# A nanobody at the surface of a HypC-family chaperone

An asparagine sat on a loop in the middle of the binding site, its amide able to both donate and accept hydrogen bonds. It belonged to the target, a HypC/HybG/HupF family hydrogenase formation chaperone from the Patescibacteria group. The binder was a nanobody. All structures and binding outcomes here were computed, and none was measured.

Target sequence: MCLSIPVKILEIKKNKAIVDFIGKKEEVDVQLMPNVKIGDYALISNGFIIKKISAQEAEEIFNVIKPKEGKEEK

Starting nanobody: QVQLQESGGGLVQPGGSLRLSCAASGRTFSNSALSWFRQAPGKEREFVAVADWGIGETFYADSVQGRFTVSRDDAKNTVYLQMNSLKPEDTAVYYCAIREQYGIFSYKDYWGQGTQVTVSA

Co-folded model of the target and the binder:
């Protein structure tokens, strides 16, 4: 299963960003998309921001990856 | 312990082509990202391309989009950068790097030693 991780951009550094992932701050590499801005939502793969997404898209992806579905579907 | 060795650099005329190789030893490629970066004299190292085989996508810097292609040969544990329509501004030392992921936000980068590409009339 190939699933990209949704985050929200909190801070921008030179080649990195601090992001929110489910209430935790994490650091990601922005070199693939250096034009992201604070408040953007994005997808992460292998520590890189790979795509900007809408808040609605982020919520939809988050709901798929939440571990609290009663039954895991493939 | 991954060791990377770039090869295939050289001198080429504008409009020409080169294929760079990045050979890995110590481990095979896994669900990793392999990147190419370059550094021209007096400039900071810049991103060229990354292949993320976990999601099946390849990303290129705007300056090389449509001219450069990343591919791999799993039997040789080698990744290639095919560079076509070369321009003088492509002159740089080219580095490959492998990013191994140990958690969603934890990774380690392994770098090669670089290979020189010179594009001159």
């Amino acid at each position: 299963m190939c699933l990209s991780i949704p985050v929200k951009i909190l801070e921008i550094k030179k080649n990195k960003a601090i992001v929110d992932f489910i209430g935790k701050k994490e650091e990601v590499d922005v070199q693939l998309m250096p034009n992201v801005k604070i408040g953007d939502y994005a997808l992460i793969s292998n520590g890189f921001i790979i795509k900007k997404i809408s808040a609605q898209e982020a919520e939809e992806i988050f709901n798929v990856i939440k571990p609290k579905e009663g039954k895991e579907e493939k | 312990q991954v060791q990377l060795q770039e090869s295939g650099g050289g001198l080429v005329q504008p409009g020409g082509s080169l294929r760079l190789s990045c050979a890995a030893s110590g481990r095979t490629f896994s669900n990793s990202a392999l990147s190419w970066f370059r550094q021209a004299p007096g400039k900071e190292r810049e991103f060229v391309a990354v292949a993320d085989w976990g999601i099946g996508e390849t990303f290129y810097a705007d300056s090389v989009q449509g001219r450069f292609t990343v591919s791999r040969d799993d039997a040789k544990n080698t990744v290639y950068l095919q560079m076509n329509s070369l321009k003088p501004e492509d002159t740089a030392v080219y580095y490959c790097a492998i990013r191994e992921q140990y958690g969603i936000f934890s990774y380690k980068d392994y770098w090669g030693q670089g290979t020189q590409v010179t594009v001159s009339a």

Numbering runs sequentially along each chain, without an antibody scheme. The asparagine, target Asn46, touched all three of the nanobody's binding loops, the CDRs. Each step made substitutions in the reference, meaning the best binder so far.

## Around the target's Asn46 loop

Step 1 changed Val50 to Pro and Gly54 to Ala in CDR2, and Arg99 to Ser in CDR3. Val50 had rested on target Leu32, and Gly54 had grazed target Cys2. Arg99 had formed a salt bridge with the target's Asp29, leaned on its Phe48 and hydrogen-bonded to its Asn46 backbone. Predicted affinity worsened sharply, and the complex could not be modelled reliably. Losing the salt bridge was a plausible cause, though proline may also have distorted its strand.

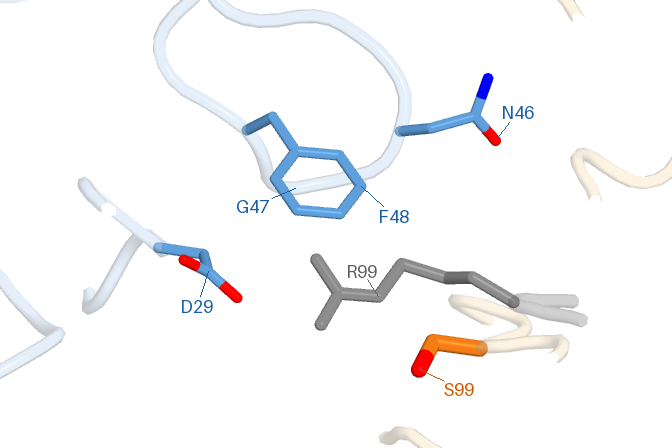
Arg99 to Ser, laid onto the earlier pose near target Asp29, Asn46 and Phe48, with the old side chain gray, the new one orange and target residues blue. In every panel, a dashed line is a polar contact in that particular model; some don't hold up in repeat predictions, and the text doesn't count them.

Step 2 changed Asp52 to Met and Gly54 to Asp in CDR2. Asp52 had hydrogen-bonded to target Ser45 and Asn46, while Gly54 had hardly reached the target. The binder bearing both was predicted to outperform the reference, and replaced it. Met52 lay across target Ser45, Asn46, Phe48 and Ile50, and Asp54 now supplied a hydrogen bond to target Asn46. The pair probably covered more hydrophobic surface while still giving the amide a partner.

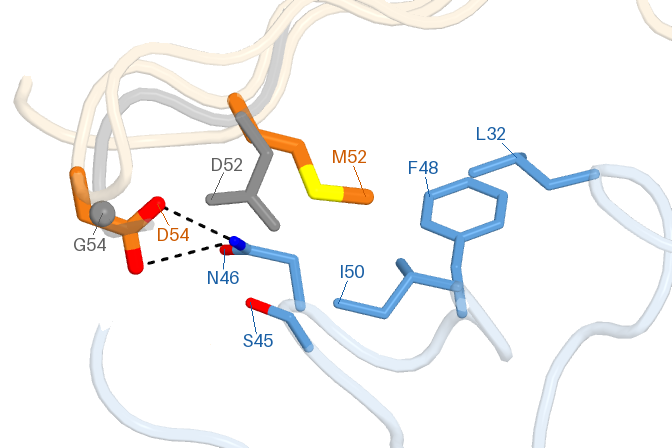
Asp52 to Met and Gly54 to Asp, with target Ser45, Asn46, Phe48 and Ile50.

Step 3 returned Met52 to Asp and changed Tyr102 to Leu in CDR3. Met52 had reached target Phe48 and Ile50, whereas Tyr102 had no lasting contact. When both went in, the modelled complex was weaker. Asp52 regained its hydrogen bonds but left those hydrophobic residues, and Leu102 stayed out of contact. Losing the methionine likely mattered most, even though binder Ile55 and Phe105 picked up target Ser45 and Ile5, respectively.

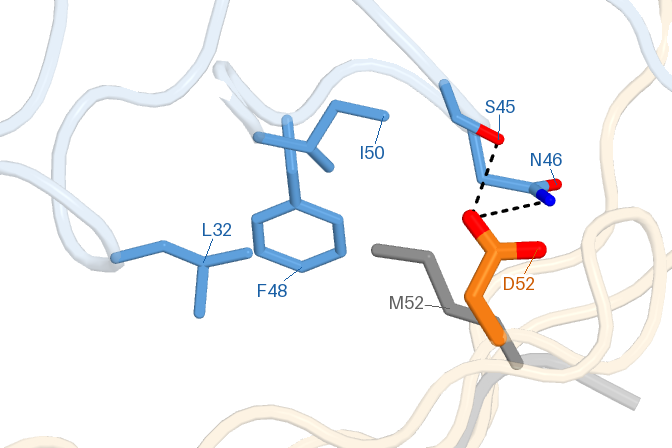
Met52 to Asp, with target Ser45, Asn46, Phe48 and Ile50.

## CDR1 and the CDR3 patch

Step 4 changed Ser32 to His in CDR1, with Gln101 to Met and Ile104 to Phe in CDR3. Ser32 had no regular partner, Gln101 had touched target Asn46, and Ile104 had touched target Ile5. Predicted binding was up, and all three substitutions were carried forward. Their contacts stayed the same, while binder Phe105 also reached target Ile5. Snugger hydrophobic packing was a reasonable guess, but no single substitution could be credited.

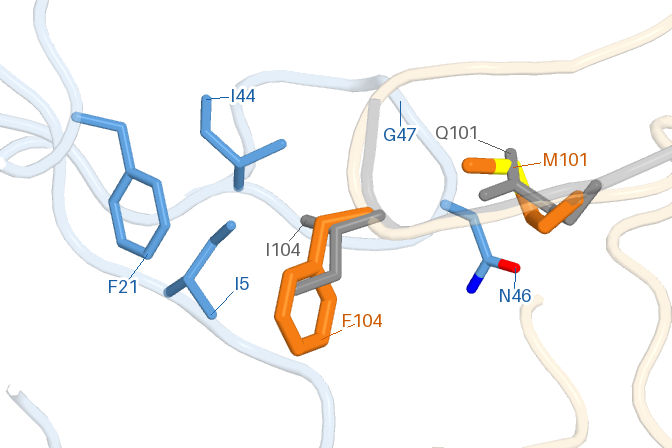
Ile104 to Phe and Gln101 to Met, with target Ile5, Phe21 and Asn46.

Step 5 changed Ser35 to Arg, at a CDR1 position that had just brushed target Phe48. Introduced into the reference, it produced a loss in predicted binding. Arg35 pressed on that ring, but binder Phe37 lost target Gln31 and binder Tyr107 lost target Gly47. The long, charged side chain probably crowded the interface.

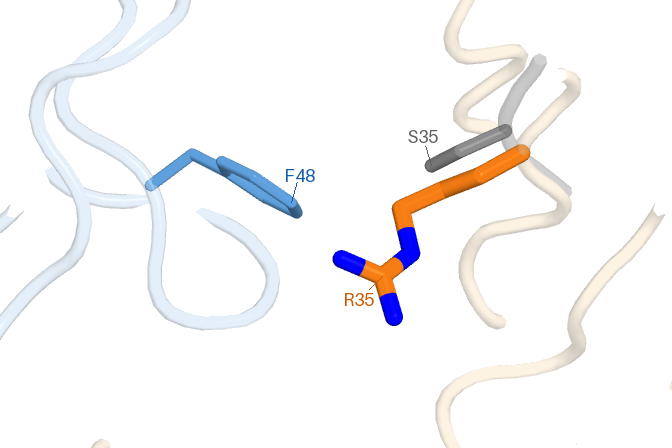
Ser35 to Arg, beside target Phe48.

Step 6 changed Asp54 to Asn and Phe105 to Tyr. Asp54 had hydrogen-bonded to target Asn46, and Phe105 in CDR3 had covered a patch on the target's strands: Ile5, Val7, Phe21, Glu26 and Val28. The predicted advantage went to the reference. Asn54 kept the hydrogen bond, but Tyr105 held only target Glu26 and Val28, suggesting that its hydroxyl suited this largely oily patch poorly.

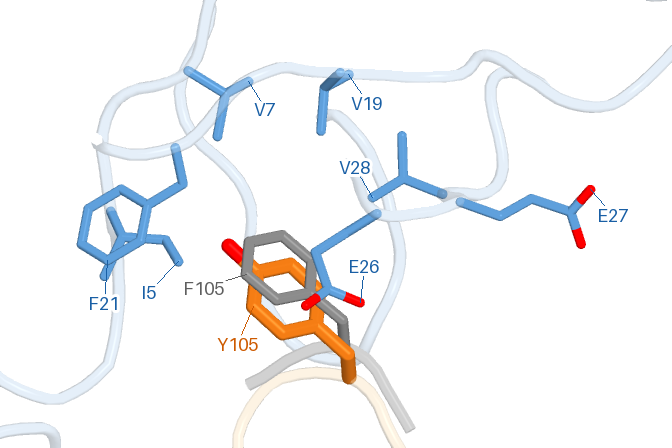
Phe105 to Tyr, with target Ile5, Val7, Phe21, Glu26 and Val28.

Step 7 changed Ala33 to Asn in CDR1 and Arg99 to Asn. Both old residues had touched target Asn46, and Arg99 had also engaged target Asp29 and Phe48. Computed affinity fell steeply, and no dependable binding arrangement emerged. Asparagine lacks arginine's reach and charge, a likely problem at position 99, though extra bulk at 33 could have contributed.

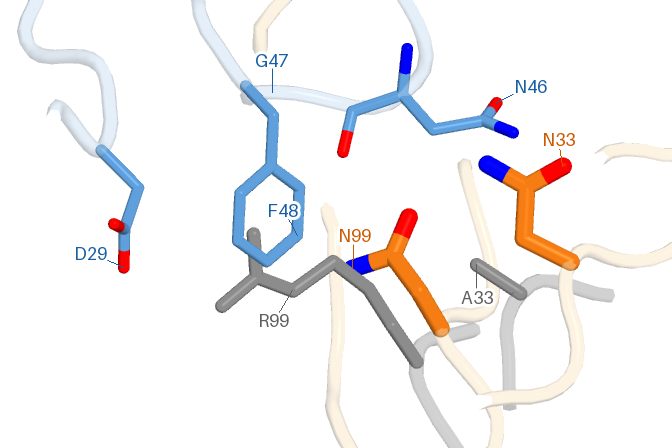
Arg99 to Asn and Ala33 to Asn, with target Asp29, Asn46 and Phe48.

Step 8 changed only Phe105 to Tyr, adding a hydroxyl to the ring on the target's strand patch. This binder underperformed the reference in the prediction. Tyr105 kept most of the patch but lost target Ile5. The hydroxyl alone therefore carried a cost, perhaps because burying it required giving up contact with water.

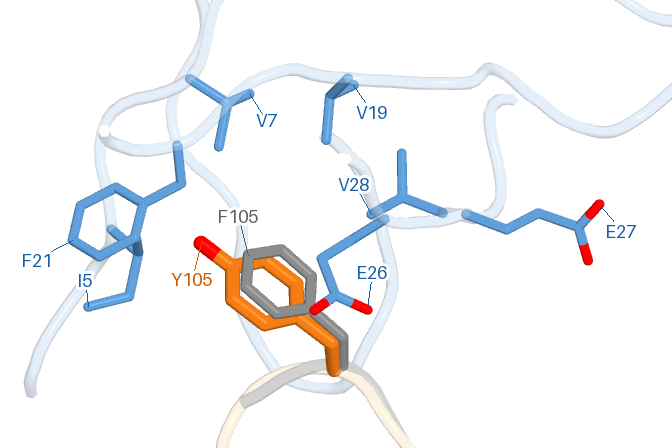
Phe105 to Tyr, among target Ile5, Val7, Phe21 and Val28.

## The aromatic side chains of CDR2 and CDR3

Step 9 changed Ser35 to Pro, Phe59 to Tyr and Tyr107 to Phe. Ser35 had grazed target Phe48, and Phe59 in CDR2 had lain against target Leu32 and Ile50. Tyr107 in CDR3 had hydrogen-bonded to the target's Lys16 and rested on its Gly47. With these substitutions, the predicted complex was weaker.

Pro35 met target Phe48 and Tyr59 kept its partners, but Phe107 lost the hydrogen bond while gaining contact with target Asp29. Binder Val50 and Met52 shed packing contacts, and binder Asp109 came near the like-charged target Asp29. Looser packing, repulsion and the missing bond could each have played a part.

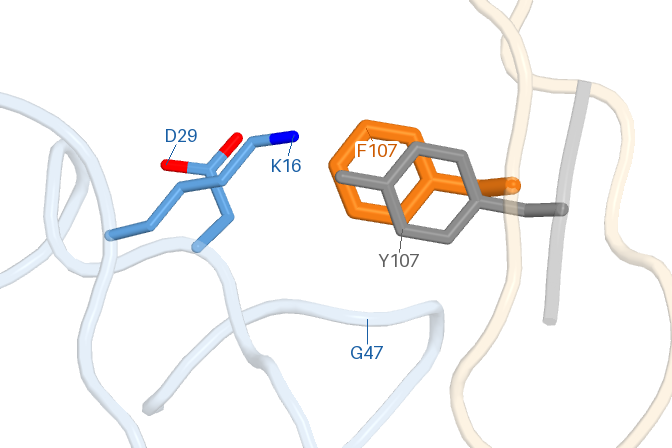
Tyr107 to Phe, with target Lys16, Asp29 and Gly47.

Step 10 changed Asp54 to Ser, Phe105 to Tyr and Tyr107 to Gly. On the target, the first had held Asn46, the second the strand patch, and the third Lys16 and Gly47. Predicted binding was far down, and the nanobody's placement was uncertain. Removing the ring at 107 and shortening residue 54 may have compounded the cost of Tyr105.

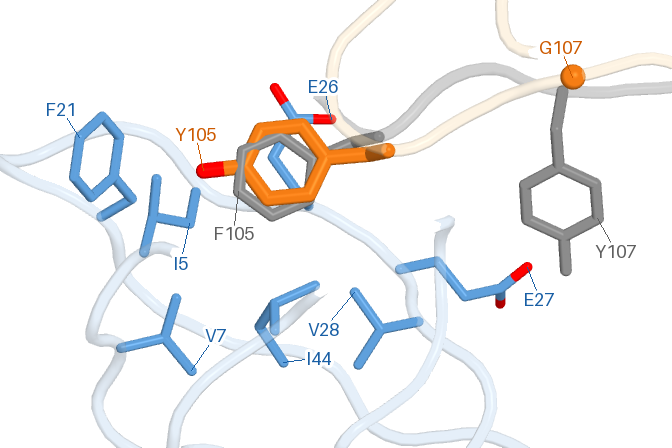
Phe105 to Tyr and Tyr107 to Gly, with target Ile5, Phe21 and Val28.

Step 11 changed Phe59 to Gly, Arg99 to Glu and Tyr107 to Asn. Their target partners had included Leu32, Asp29 and Lys16, respectively. The substitutions produced a large loss in predicted binding and left no trustworthy model of the complex. Glu99 would have faced target Asp29 with a like charge, although losing two aromatic rings offered another explanation.

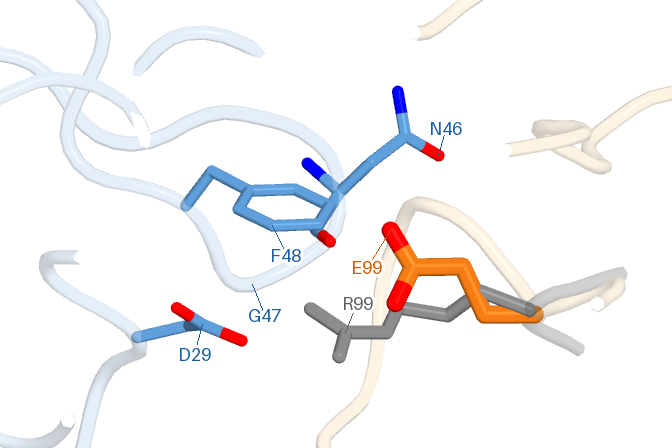
Arg99 to Glu, laid onto the earlier pose near target Asp29, Asn46 and Phe48.

Step 12 changed Phe59 to Val and Phe105 to Gln. One ring had covered target Leu32 and Ile50, the other the strand patch. The computed comparison heavily favored the reference. Val59 scarcely reached target Leu32, while Gln105 touched the target's Glu26 and hydrogen-bonded to its Glu27 backbone. Binder Phe104 shifted from target Ile5 to Phe21, Glu26 and Ile44, and binder Met52 lost target Asn46. The new contacts apparently could not replace the buried rings.

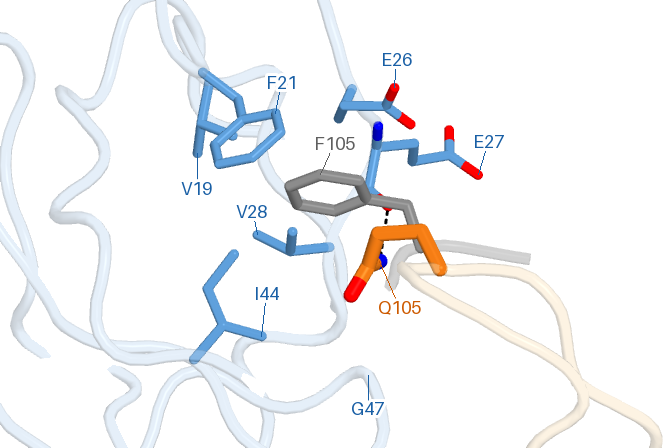
Phe105 to Gln, with target Phe21, Glu26, Glu27 and Val28.

## From outer CDR1 to the middle of the interface

Step 13 changed Phe29 to Val, at a CDR1 position with no persistent target contact. The binder bearing it was predicted to outperform the reference and took its place. Val29 made no persistent contact either, so the interface did not explain the gain.

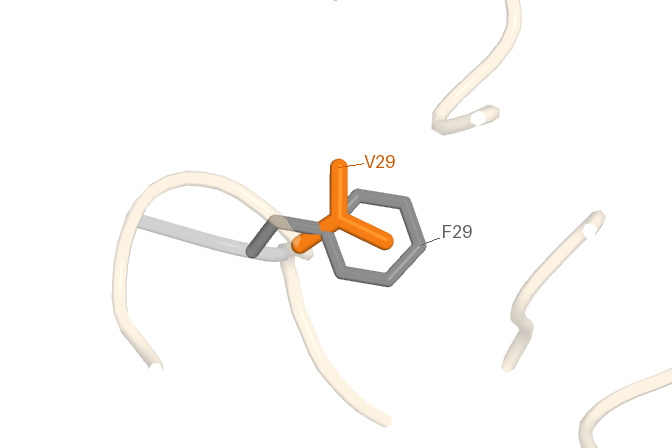
Phe29 to Val, with no target residue near enough to draw.

Step 14 changed Phe104 to His and Phe105 to Ala. Both rings had touched target Ile5, with Phe105 spanning the rest of the strand patch. When they were replaced, the modelled complex was weaker. His104 met target Phe21, and Ala105 reached only target Glu26. The lost hydrophobic cover probably outweighed new contacts from binder Val50 to target Phe48 and from binder Arg99 to the target's Gly47 backbone.

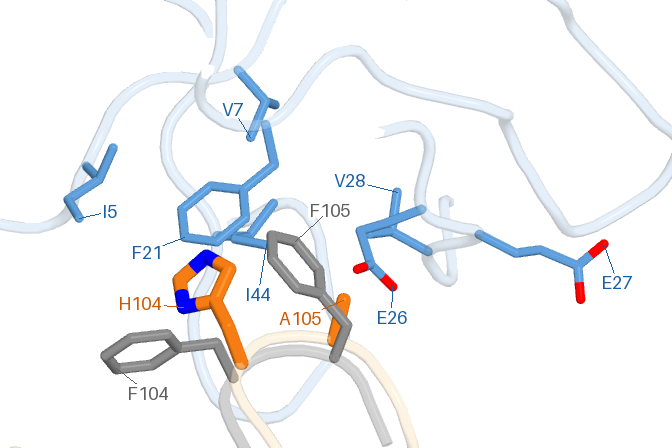
Phe105 to Ala and Phe104 to His, with target Ile5, Phe21 and Glu26.

Step 15 changed Arg99 to Lys, Phe104 to Leu and Tyr107 to Leu. Their target partners had included Asp29, Ile5 and Lys16, respectively. Expected binding was down by a wide margin. Lys99 still touched target Phe48 but lost the salt bridge and backbone hydrogen bond, and sat near the positive target Lys16. Leu104 moved to target Leu3, Phe21 and Gly47, Leu107 fell out of contact, and framework contacts shifted. Positive charge alone seemed insufficient at 99, though the leucines may have driven the rearrangement.

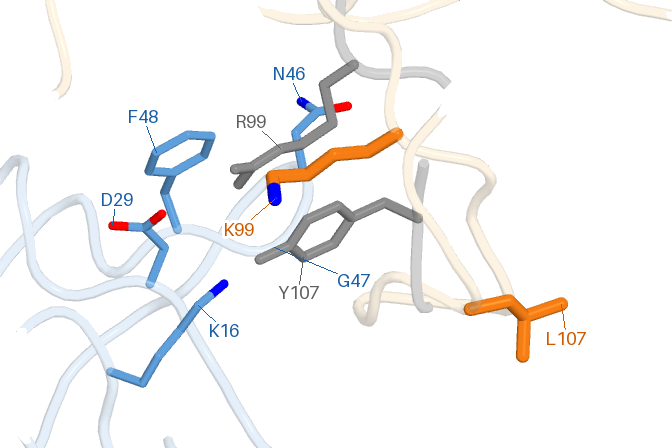
Arg99 to Lys and Tyr107 to Leu, with target Lys16, Asp29 and Phe48.

Step 16 changed Phe104 to Met and Phe105 to Trp, replacing the rings on target Ile5 and the surrounding patch. Together they produced essentially no net change in predicted binding, and the reference stayed. Both kept the old contacts, with Met104 adding target Phe21 and Trp105 adding target Ile44. The patch appeared to accept other large hydrophobic side chains without rewarding their extra reach.

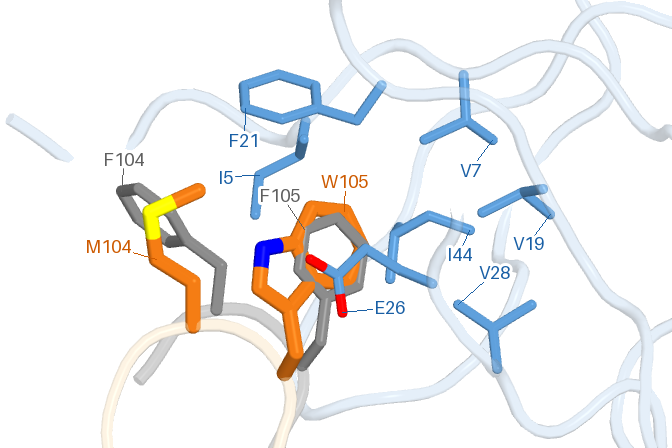
Phe105 to Trp and Phe104 to Met, with target Ile5, Phe21, Val28 and Ile44.

Step 17 changed Phe59 to Leu, Arg99 to Gly and Tyr107 to Ser. Phe59 had covered target Leu32 and Ile50, while the other two had engaged target Asp29, Lys16 and the Asn46 loop. The reference held a large predicted advantage, and the variant could not be placed with confidence. Stripping away so much packing and polar contact at once was the likely cause.

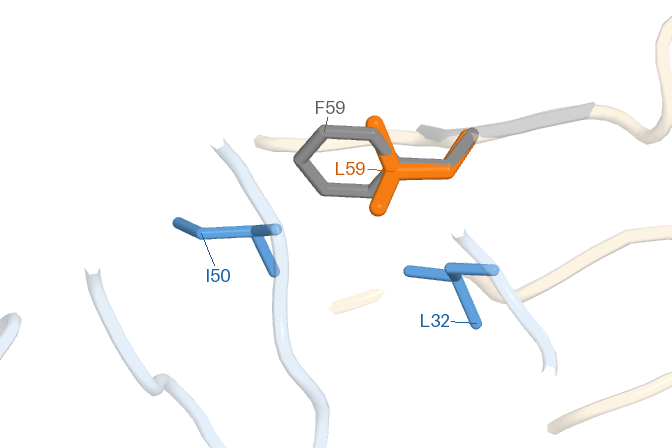
Phe59 to Leu, laid onto the earlier pose beside target Leu32 and Ile50.

## The whole interface

The best design came from step 13 and was predicted to bind far better than the start, with a confidently modelled interface. It carried Phe29 to Val, Ser32 to His, Asp52 to Met, Gly54 to Asp, Gln101 to Met and Ile104 to Phe.

Final nanobody: QVQLQESGGGLVQPGGSLRLSCAASGRTVSNHALSWFRQAPGKEREFVAVAMWDIGETFYADSVQGRFTVSRDDAKNTVYLQMNSLKPEDTAVYYCAIREMYGFFSYKDYWGQGTQVTVSA

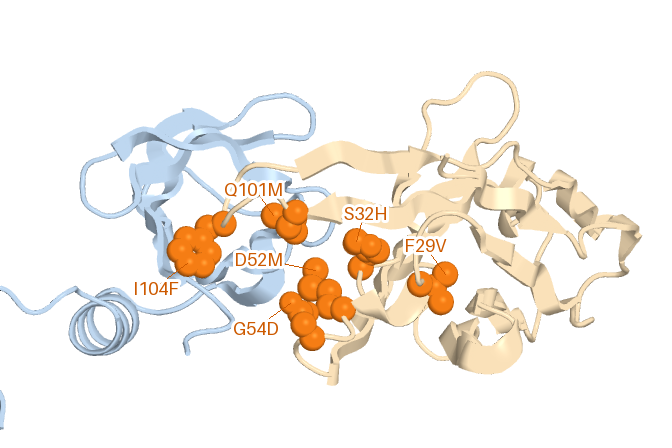
The final complex, with the target pale blue, the binder pale orange and side chains that differ from the start as orange spheres.

The predictions favored a binder that surrounded target Asn46 with hydrogen-bond partners and covered the hydrophobic surface nearby. In CDR2, that meant Met52 over target Phe48 and Ile50, paired with a polar Asp54, and Phe59 against target Leu32. In CDR3, it meant Arg99 reaching target Asp29, Tyr107 reaching target Lys16, and large hydrophobic residues at 104 and 105 on the strand patch, where Met with Trp did about as well as two phenylalanines. Binder Val29 was favored for reasons the contacts did not reveal.

The predictions disfavored Arg at binder position 35 and Tyr at 105, each tested alone, as well as combinations that made 105 small or polar. Every variant that replaced Phe59, Arg99 or Tyr107 also fared worse, and always far worse when Arg99 was among them. Those substitutions all came with others, so their individual costs remained unknown, but the predictions favored keeping all three residues.